User: The target is a polymerase nucleotidyl transferase domain-containing protein from Cyanophyceae.

Target (residues unprefixed): MNINQLIQEKREEIIMIAAKHGASNLRIFGSVARGEADENSDLDLLIDYDSKKRSPWFPLRLIRELETLLGCKVDIVTEQGLKDRIKERVLQEAMRL

Starting antibody Fv (heavy chain H: and light chain L:, each numbered sequentially): VH: QVHLEESGGGLVKPGGSLRLSCVASGFTFDDDYMSWIRQAPGKGLEWLSYIGDPDGETSNADSMKGRFTISRDNARSSLYLQVHSLRVEDTAVYYCAREGGPEDGLQFVLDHWGQGTLVTVSS VL: QSALTQPPSASGTPGQRVTISCSGSSSSGNIRFVHWYQQLPGTAPKLLIYSNSSRGSGVPDRFSGSRSGTSASLAISGLRSEDEADYYCAALNIDSEGYVFGTGTKVTVL

Computed backbone of the complex, before any changes:
Amino acid sequence: MNINQLIQEKREEIIMIAAKHGASNLRIFGSVARGEADENSDLDLLIDYDSKKRSPWFPLRLIRELETLLGCKVDIVTEQGLKDRIKERVLQEAMRL
Amino acid sequence: QVHLEESGGGLVKPGGSLRLSCVASGFTFDDDYMSWIRQAPGKGLEWLSYIGDPDGETSNADSMKGRFTISRDNARSSLYLQVHSLRVEDTAVYYCAREGGPEDGLQFVLDHWGQGTLVTVSS
Amino acid sequence: QSALTQPPSASGTPGQRVTISCSGSSSSGNIRFVHWYQQLPGTAPKLLIYSNSSRGSGVPDRFSGSRSGTSASLAISGLRSEDEADYYCAALNIDSEGYVFGTGTKVTVL
Repeated sequence: MNINQLIQEKREEIIMIAAKHGASNLRIFGSVARGEADENSDLDLLIDYDSKKRSPWFPLRLIRELETLLGCKVDIVTEQGLKDRIKERVLQEAMRL
Repeated sequence: QVHLEESGGGLVKPGGSLRLSCVASGFTFDDDYMSWIRQAPGKGLEWLSYIGDPDGETSNADSMKGRFTISRDNARSSLYLQVHSLRVEDTAVYYCAREGGPEDGLQFVLDHWGQGTLVTVSS
Repeated sequence: QSALTQPPSASGTPGQRVTISCSGSSSSGNIRFVHWYQQLPGTAPKLLIYSNSSRGSGVPDRFSGSRSGTSASLAISGLRSEDEADYYCAALNIDSEGYVFGTGTKVTVL
């Protein structure tokens, strides 16, 4: 099963897991968003995070749950965490989940 | 402005008990995660435990083995570590620290530390 | 508790660049976000770098951090005598559900 099919099949579960950890407005960027993903590609997610729900385990537990669900590596970033030199490119290519 | 002050250390014989205290000021204590860390003489840092609020979530290092109990009293802005069945290897400076988050960071970090209180376990 | 591995010491002369490595026992969730603490002699640790590369409050930009794979690095450029201290990396270990500190690196300014 390719990564795009898996993401769409699991879309509601991904959103539910993210919301449990205080994450919303999930957007895909990187190789998956560009249609360049292979079996070794990471899933790169851009999110909004509710700071009132922050814990010492964020985003590690979210990452672990998503990696278990999807069987691939997952990276999580916020707009604030994006480095300035790539921020415009990431926001342009980002696709809402 | 954030200030953490540990107390309750001292000399104790093996098998003894102590209650370590940490008094906090300069922030709203009842929302923050708090940790205890220790450092044996000439050794590195060892994280022991954290406690969150309001649900009182705790996590403990394996080295505590049920001999150490973390607690807090939000009305007194105080964090506690009850230590039982002390051994010579528990000799260390014990630090409390706040697990705060810089506004632009994803993760909490130990962003403010107290000065530490020395526990010496010796016969 | 697993420790993150650091060299026991590093040294340089004033103005030089010193780097300190930090490595975990696993490439997955064990060392994903690395923090660095500075401990001056006789004092409590102070936050230096968080989340791999972000500087703590009041930390000069000659301190920088990075991460690649299972390894993280702290760099001190423009080394000064006041940088003589112990340096610890740290990360949350998702498998043991706790913080893990590195073994510590003593930096000496020659």

Model: Every structure and effect here comes from comparing computed models of the interface, with nothing measured.

User: Might the L:serine 54 to asparagine variant be expected to bind more poorly?

Model: No, predicted binding is similar. The serine has no stable partner, whereas asparagine hydrogen-bonds to Lys83. Elsewhere, H:Tyr33 loses contact with Ser55. The starting design remains the reference, the best so far.

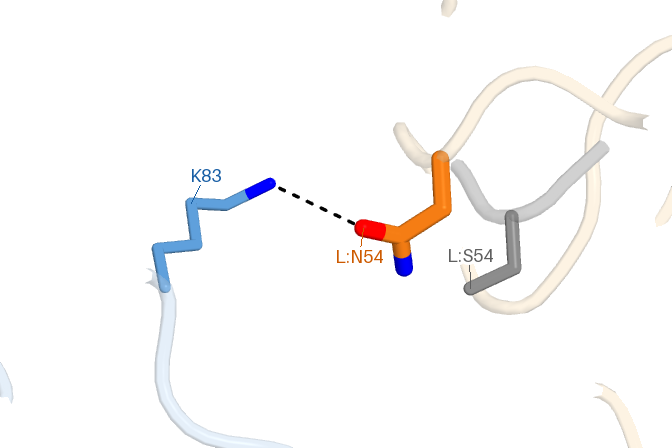
L:serine 54 to asparagine near Lys83, with the old side chain gray, the new one orange and target residues blue. Throughout, dashed lines are the polar contacts of just the one model drawn; a bond that most other predictions lack is treated as absent in the text.

User: Does H:phenylalanine 108 to proline, with L:phenylalanine 33 to isoleucine, weaken binding?

Model: No, modelled binding looks unaffected. Proline keeps the Pro56 contact and adds Arg54 and Ser55, while isoleucine covers Pro59 and Leu60 as the ring does. Neither ring appears essential, but the reference stays.

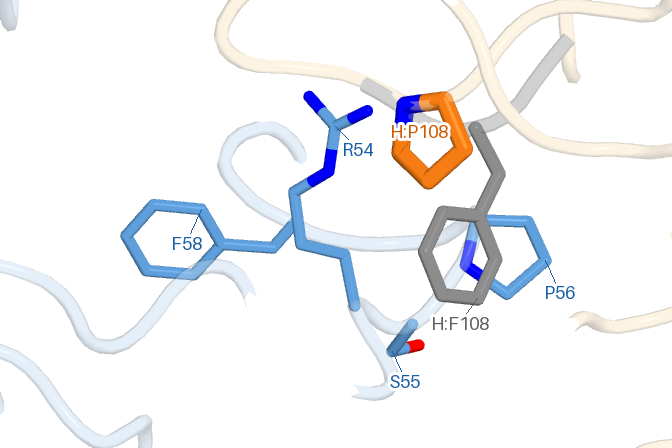
H:phenylalanine 108 to proline, with Arg54, Ser55, Pro56 and Phe58.

User: Would H:proline 102 to tryptophan plus L:glutamate 97 to leucine be a step backward?

Model: Yes, predicted binding worsens. Like the proline, tryptophan finds no lasting contact. Leucine only grazes Trp57, which the glutamate rests against, and the H:Gly105 backbone loses its hydrogen bond to Arg54. Either mutation could be responsible.

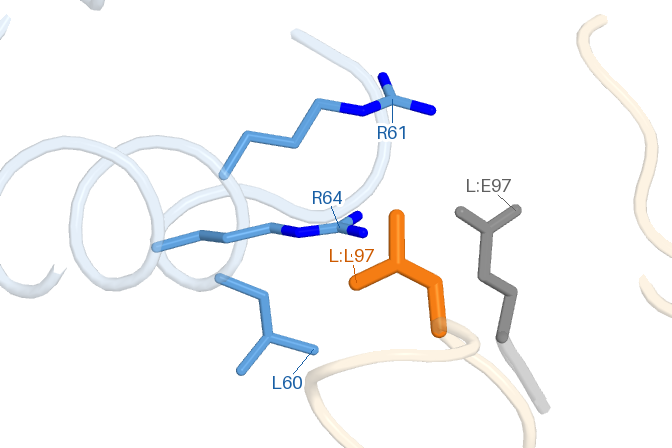
L:glutamate 97 to leucine near Leu60, Arg61 and Arg64, with the old binder overlaid on the new pose.

User: Might H:phenylalanine 108 to glutamate, L:phenylalanine 33 to valine and L:leucine 92 to isoleucine together give poorer binding?

Model: Yes, far poorer binding is expected. The original residues cover Pro56, Trp57, Pro59 and Leu60. A charge beside this nonpolar patch may be costly, but the variant cannot be placed reliably, so its contacts are unknown.

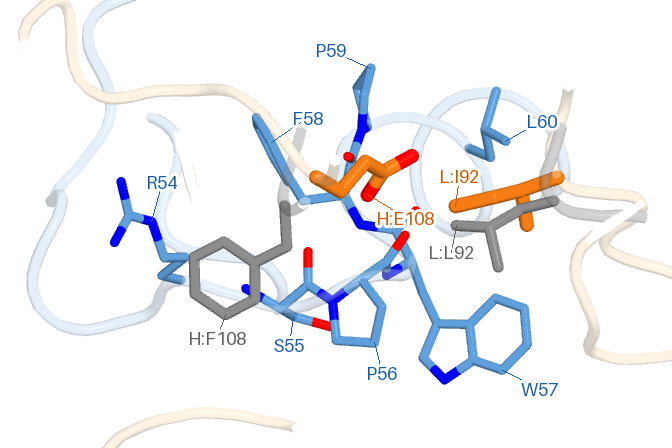
H:phenylalanine 108 to glutamate and L:leucine 92 to isoleucine, along Arg54 through Leu60.

User: Does combining H:tyrosine 33 to phenylalanine, H:leucine 106 to asparagine and L:aspartate 95 to threonine weaken binding?

Model: Yes, it is predicted to. Phenylalanine preserves the contacts with Ser55 and Pro56. However, asparagine gives up most of leucine's packing against Phe58 and Thr78, and threonine loses the Arg64 salt bridge, although L:Glu97 picks one up. These losses plausibly contribute.

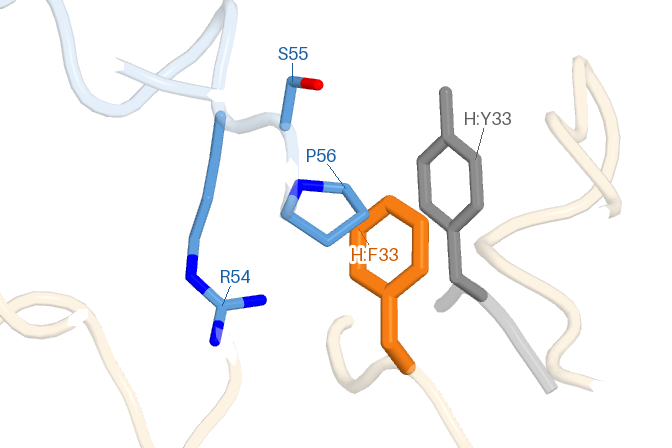
H:tyrosine 33 to phenylalanine, with Arg54, Ser55 and Pro56.

User: Would H:glutamate 103 to arginine be a step backward?

Model: No, the prediction is more like standing still. Glutamate has no regular partner, arginine merely brushes Gln80, and the bond from H:Gly105 to Arg54 disappears. The reference is unchanged.

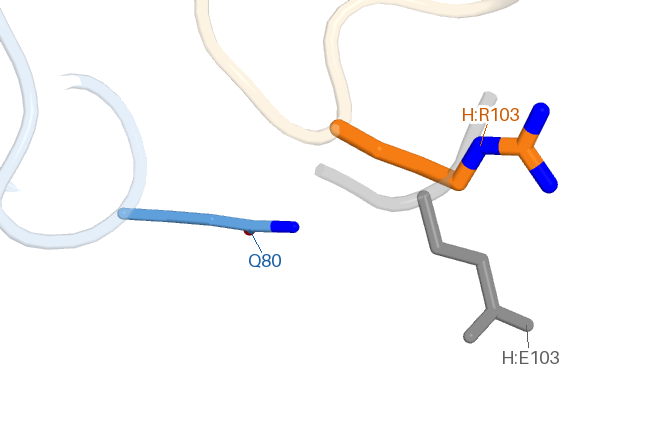
H:glutamate 103 to arginine near Gln80.

User: Might a variant with L:arginine 32 to phenylalanine, L:phenylalanine 33 to tyrosine and L:glycine 98 to asparagine bind more poorly?

Model: Yes, poorer binding is expected. Phenylalanine cannot replace arginine's salt bridges to Glu67 and Asp75. That is a possible cause, though the new pose is too uncertain to interpret.

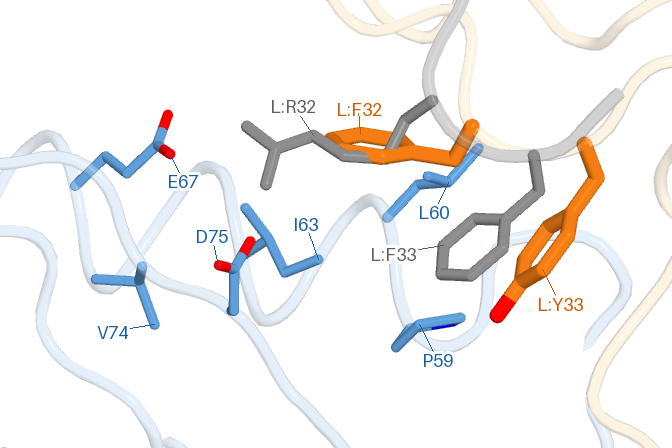
L:arginine 32 to phenylalanine and L:phenylalanine 33 to tyrosine, with Pro59, Leu60, Glu67 and Asp75.

User: Do H:glutamate 103 to arginine, H:phenylalanine 108 to leucine and L:arginine 32 to lysine weaken binding?

Model: No, they strengthen predicted binding, and this becomes the reference. Leucine extends the Pro56 contact to Arg54 and Ser55, H:Leu106 gains Ile76, and H:Arg103 only skims Ser51. Lysine retains Leu60 and the Glu67 salt bridge but gives up Ile63, Val74 and Asp75. A better heavy-loop fit may outweigh those losses, although no single mutation can be credited.

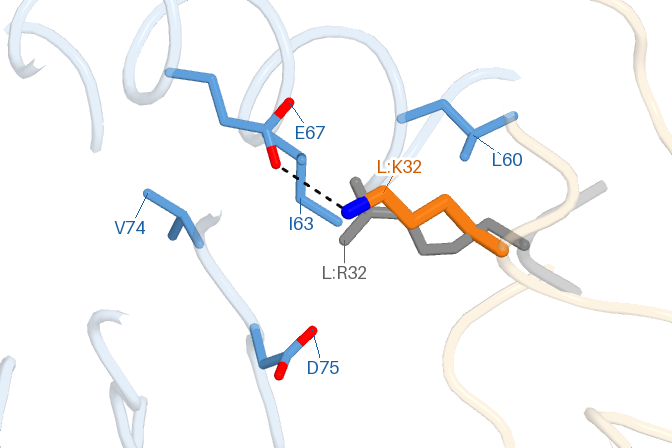
L:arginine 32 to lysine, with Leu60, Ile63, Glu67, Val74 and Asp75.

User: Would L:asparagine 93 to aspartate set this binder back?

Model: No, computed binding holds about level. Both side chains only graze Trp57, and H:Leu106 slips off Ile76. The mutation is not kept.

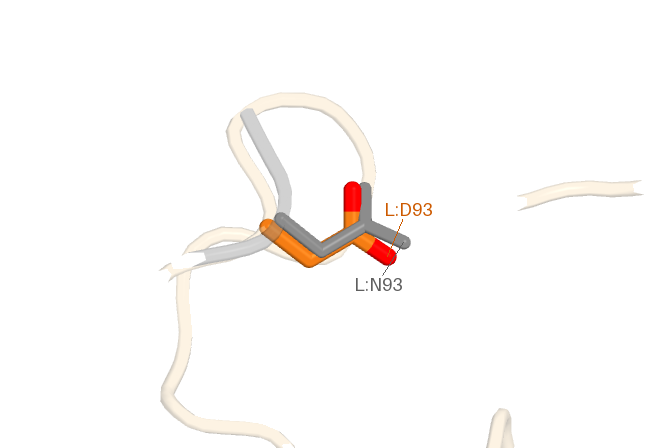
L:asparagine 93 to aspartate, with no target residue close enough to draw.

User: Might H:tyrosine 33 to histidine be expected to give poorer binding?

Model: Yes, that is the prediction. Tyrosine lies against Ser55 and Pro56, whereas histidine hardly reaches Arg54 and Pro56. H:Tyr50 also loses its hydrogen bond to Trp57. The smaller, more polar ring probably supports this target loop less well.

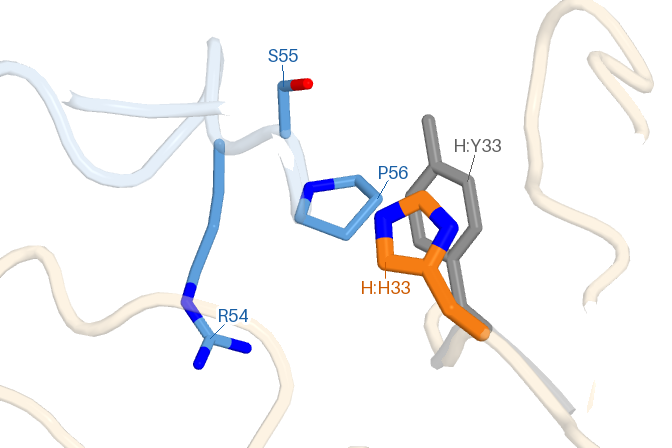
H:tyrosine 33 to histidine, with Arg54, Ser55 and Pro56.

User: Do H:glutamine 107 to leucine, H:leucine 108 to arginine and L:isoleucine 94 to methionine weaken binding?

Model: Yes, in the models they do. H:Leu107 trades glutamine's glancing contacts for packing against Pro59, and methionine keeps isoleucine's partners. H:Arg108 loses Pro56 and brings a positive charge close to Arg54, so repulsion is a likely contributor.

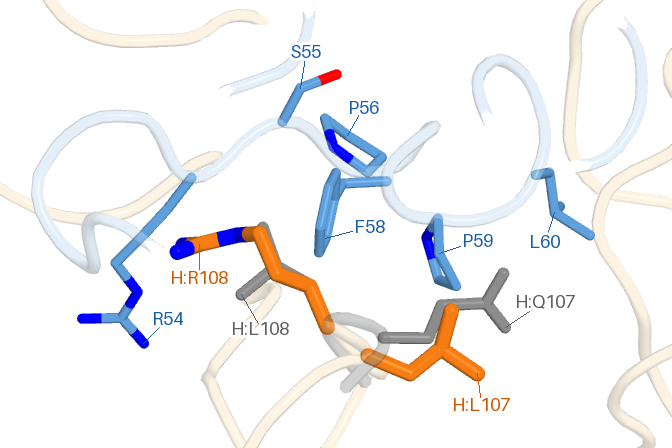
H:leucine 108 to arginine and H:glutamine 107 to leucine, with Arg54, Ser55, Pro56 and Pro59.

User: Would L:phenylalanine 33 to tryptophan, L:isoleucine 94 to glutamine and L:tyrosine 99 to methionine be a step backward?

Model: Yes, modelled binding worsens. Isoleucine touches Trp57, Leu60, Arg61 and Arg64, while glutamine retains only Leu60. Tryptophan loses Ile63, and methionine loses a faint Pro56 contact. Reduced nonpolar packing may explain the decline.

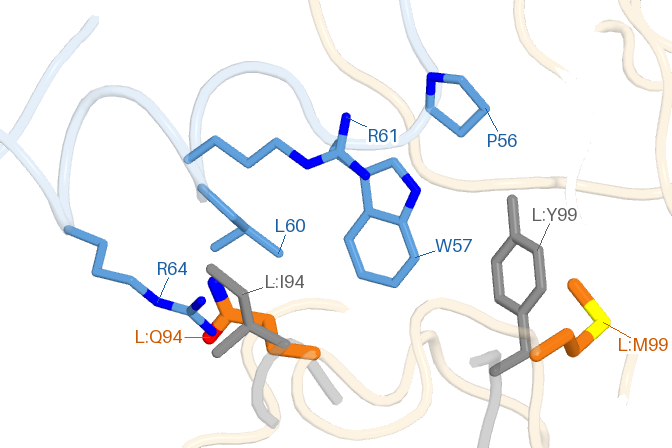
L:isoleucine 94 to glutamine and L:tyrosine 99 to methionine, with Pro56, Trp57, Leu60, Arg61 and Arg64.

User: Might the H:glutamate 99 to aspartate variant bind more poorly?

Model: No, similar binding is expected, so the reference stands. Glutamate just brushes Pro56, whereas aspartate forms a salt bridge with Arg54. Meanwhile H:Leu106 leaves Pro59 and Ile76, and H:Leu108 leaves Arg54, perhaps cancelling the gain.

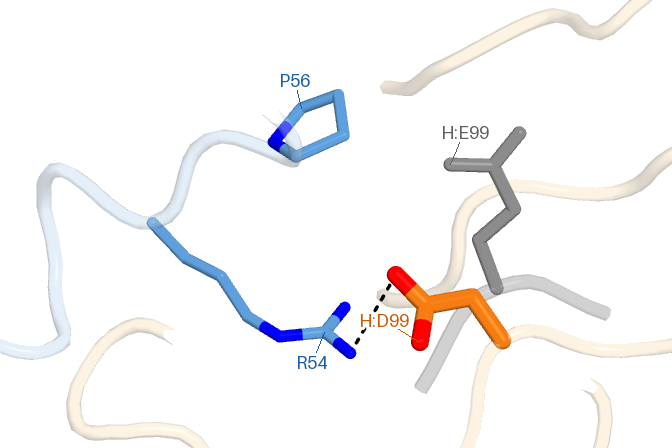
H:glutamate 99 to aspartate, with Arg54 and Pro56.

User: Does L:asparagine 93 to lysine, with L:glycine 98 to serine, weaken binding?

Model: Yes, predicted binding falls. Both positions only skim Trp57 before and after, so local contacts do not explain it. Farther away, H:Leu106 and H:Leu108 lose some packing, but the previous step tolerates those same losses.

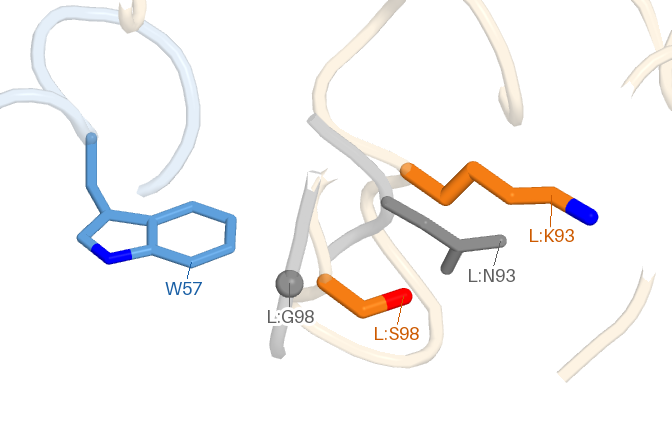
L:asparagine 93 to lysine and L:glycine 98 to serine near Trp57.

User: Would H:glutamate 99 to glycine plus L:phenylalanine 33 to tyrosine be a step backward?

Model: Yes, computed binding worsens. Tyrosine keeps the ring's contacts and adds a hydrogen bond to the Ile76 backbone. Glycine loses the light touch on Pro56, however, and H:Leu106 and H:Leu108 shed contacts. It may loosen the heavy loop, though tyrosine, also present in an earlier losing step, could share the blame.

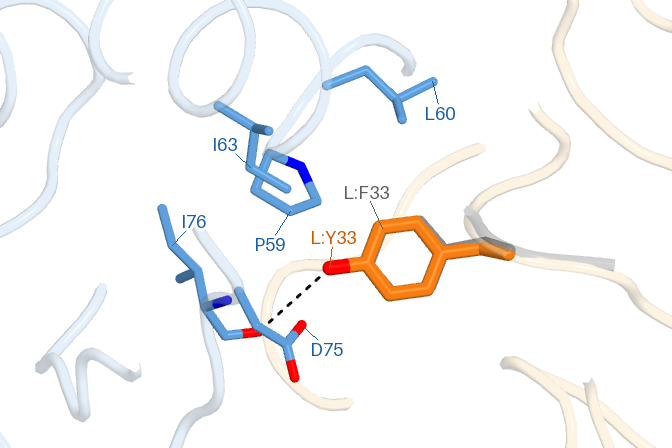
L:phenylalanine 33 to tyrosine, with Pro59, Leu60, Ile63, Asp75 and Ile76.

User: Might the H:glycine 105 to phenylalanine variant bind more poorly?

Model: No, it is predicted to bind better and becomes the reference. Glycine offers a backbone hydrogen bond to Arg54. The ring instead settles against Tyr49, Phe58, Pro59, Ile76, Val77 and Thr78, while H:Leu106 shifts to Arg54 and H:Asp104 hydrogen-bonds to Thr78. Covering this largely hydrophobic surface probably supplies the gain.

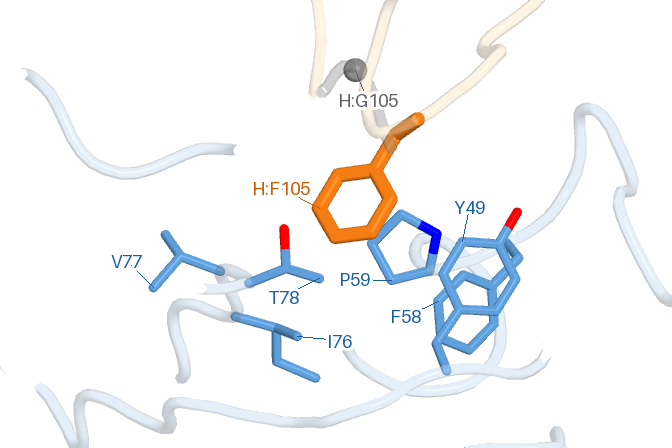
H:glycine 105 to phenylalanine, with Tyr49, Phe58, Pro59, Ile76, Val77 and Thr78.

User: Does H:glutamine 107 to leucine, with L:glutamate 97 to aspartate, weaken binding?

Model: No, it strengthens modelled binding, and both mutations are kept. Glutamine hydrogen-bonds to the backbone of Pro56 and Phe58; leucine bonds to Pro56 backbone to backbone and rests against Leu60. Aspartate turns glutamate's faint Arg61 contact into a salt bridge. L:Leu92 and L:Ile94 gain packing, although H:Phe105 loses Tyr49, Ile76 and Val77. Either mutation, or both, may account for the improvement.

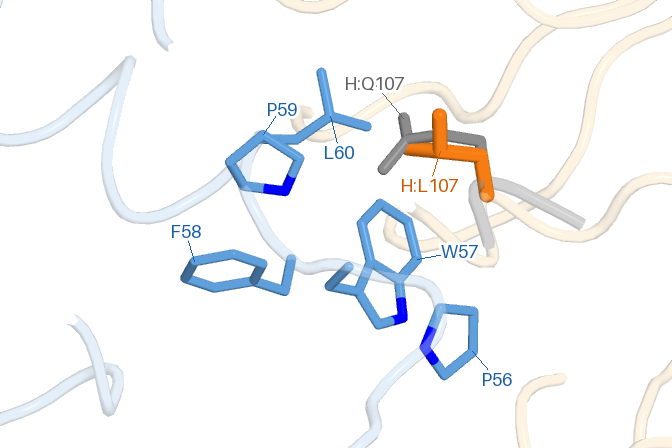
H:glutamine 107 to leucine, along Pro56 through Leu60.

User: Which design is best overall?

Model: The latest reference, whose interface is confidently modelled, is predicted to bind far better than the start. It carries H:Arg103, H:Phe105, H:Leu107, H:Leu108, L:Lys32 and L:Asp97.

Its sequence: VH: QVHLEESGGGLVKPGGSLRLSCVASGFTFDDDYMSWIRQAPGKGLEWLSYIGDPDGETSNADSMKGRFTISRDNARSSLYLQVHSLRVEDTAVYYCAREGGPRDFLLLVLDHWGQGTLVTVSS VL: QSALTQPPSASGTPGQRVTISCSGSSSSGNIKFVHWYQQLPGTAPKLLIYSNSSRGSGVPDRFSGSRSGTSASLAISGLRSEDEADYYCAALNIDSDGYVFGTGTKVTVL

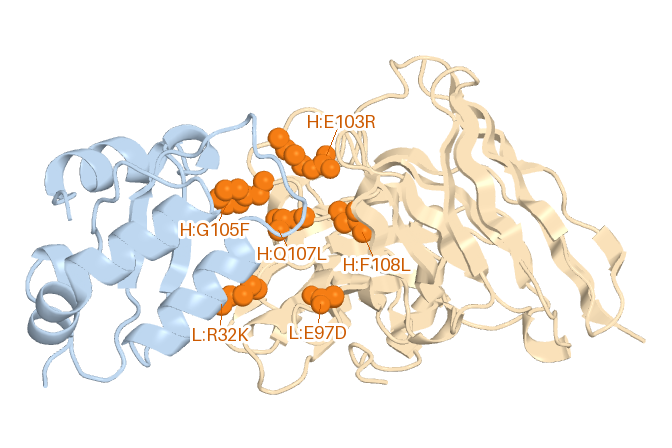
The whole final complex, with the target pale blue, the binder pale orange and side chains that differ from the start as orange spheres.

User: What does this target want from a binder?

Model: The predictions favor nonpolar coverage of Pro56 through Leu60. The clearest single gain is the aromatic H:Phe105 against Phe58, Pro59 and Thr78. Aliphatic H:Leu106, H:Leu107, H:Leu108, L:Leu92 and L:Ile94 extend that coverage, together with the rings of H:Tyr33 and L:Phe33.

Around this patch, they favor complementary charges: L:Lys32 with Glu67, L:Asp95 with Arg64, and L:Asp97 with Arg61. H:Tyr50 and H:Asp104 add hydrogen bonds to Trp57 and Thr78, respectively.

They disfavor histidine at H:33. Steps with several mutations also suggest avoiding a charge at H:108, polar replacements for H:Leu106 or L:Ile94, and removal of the charges at L:32 or L:95. An added hydrogen bond or salt bridge need not improve predicted binding when packing is lost elsewhere.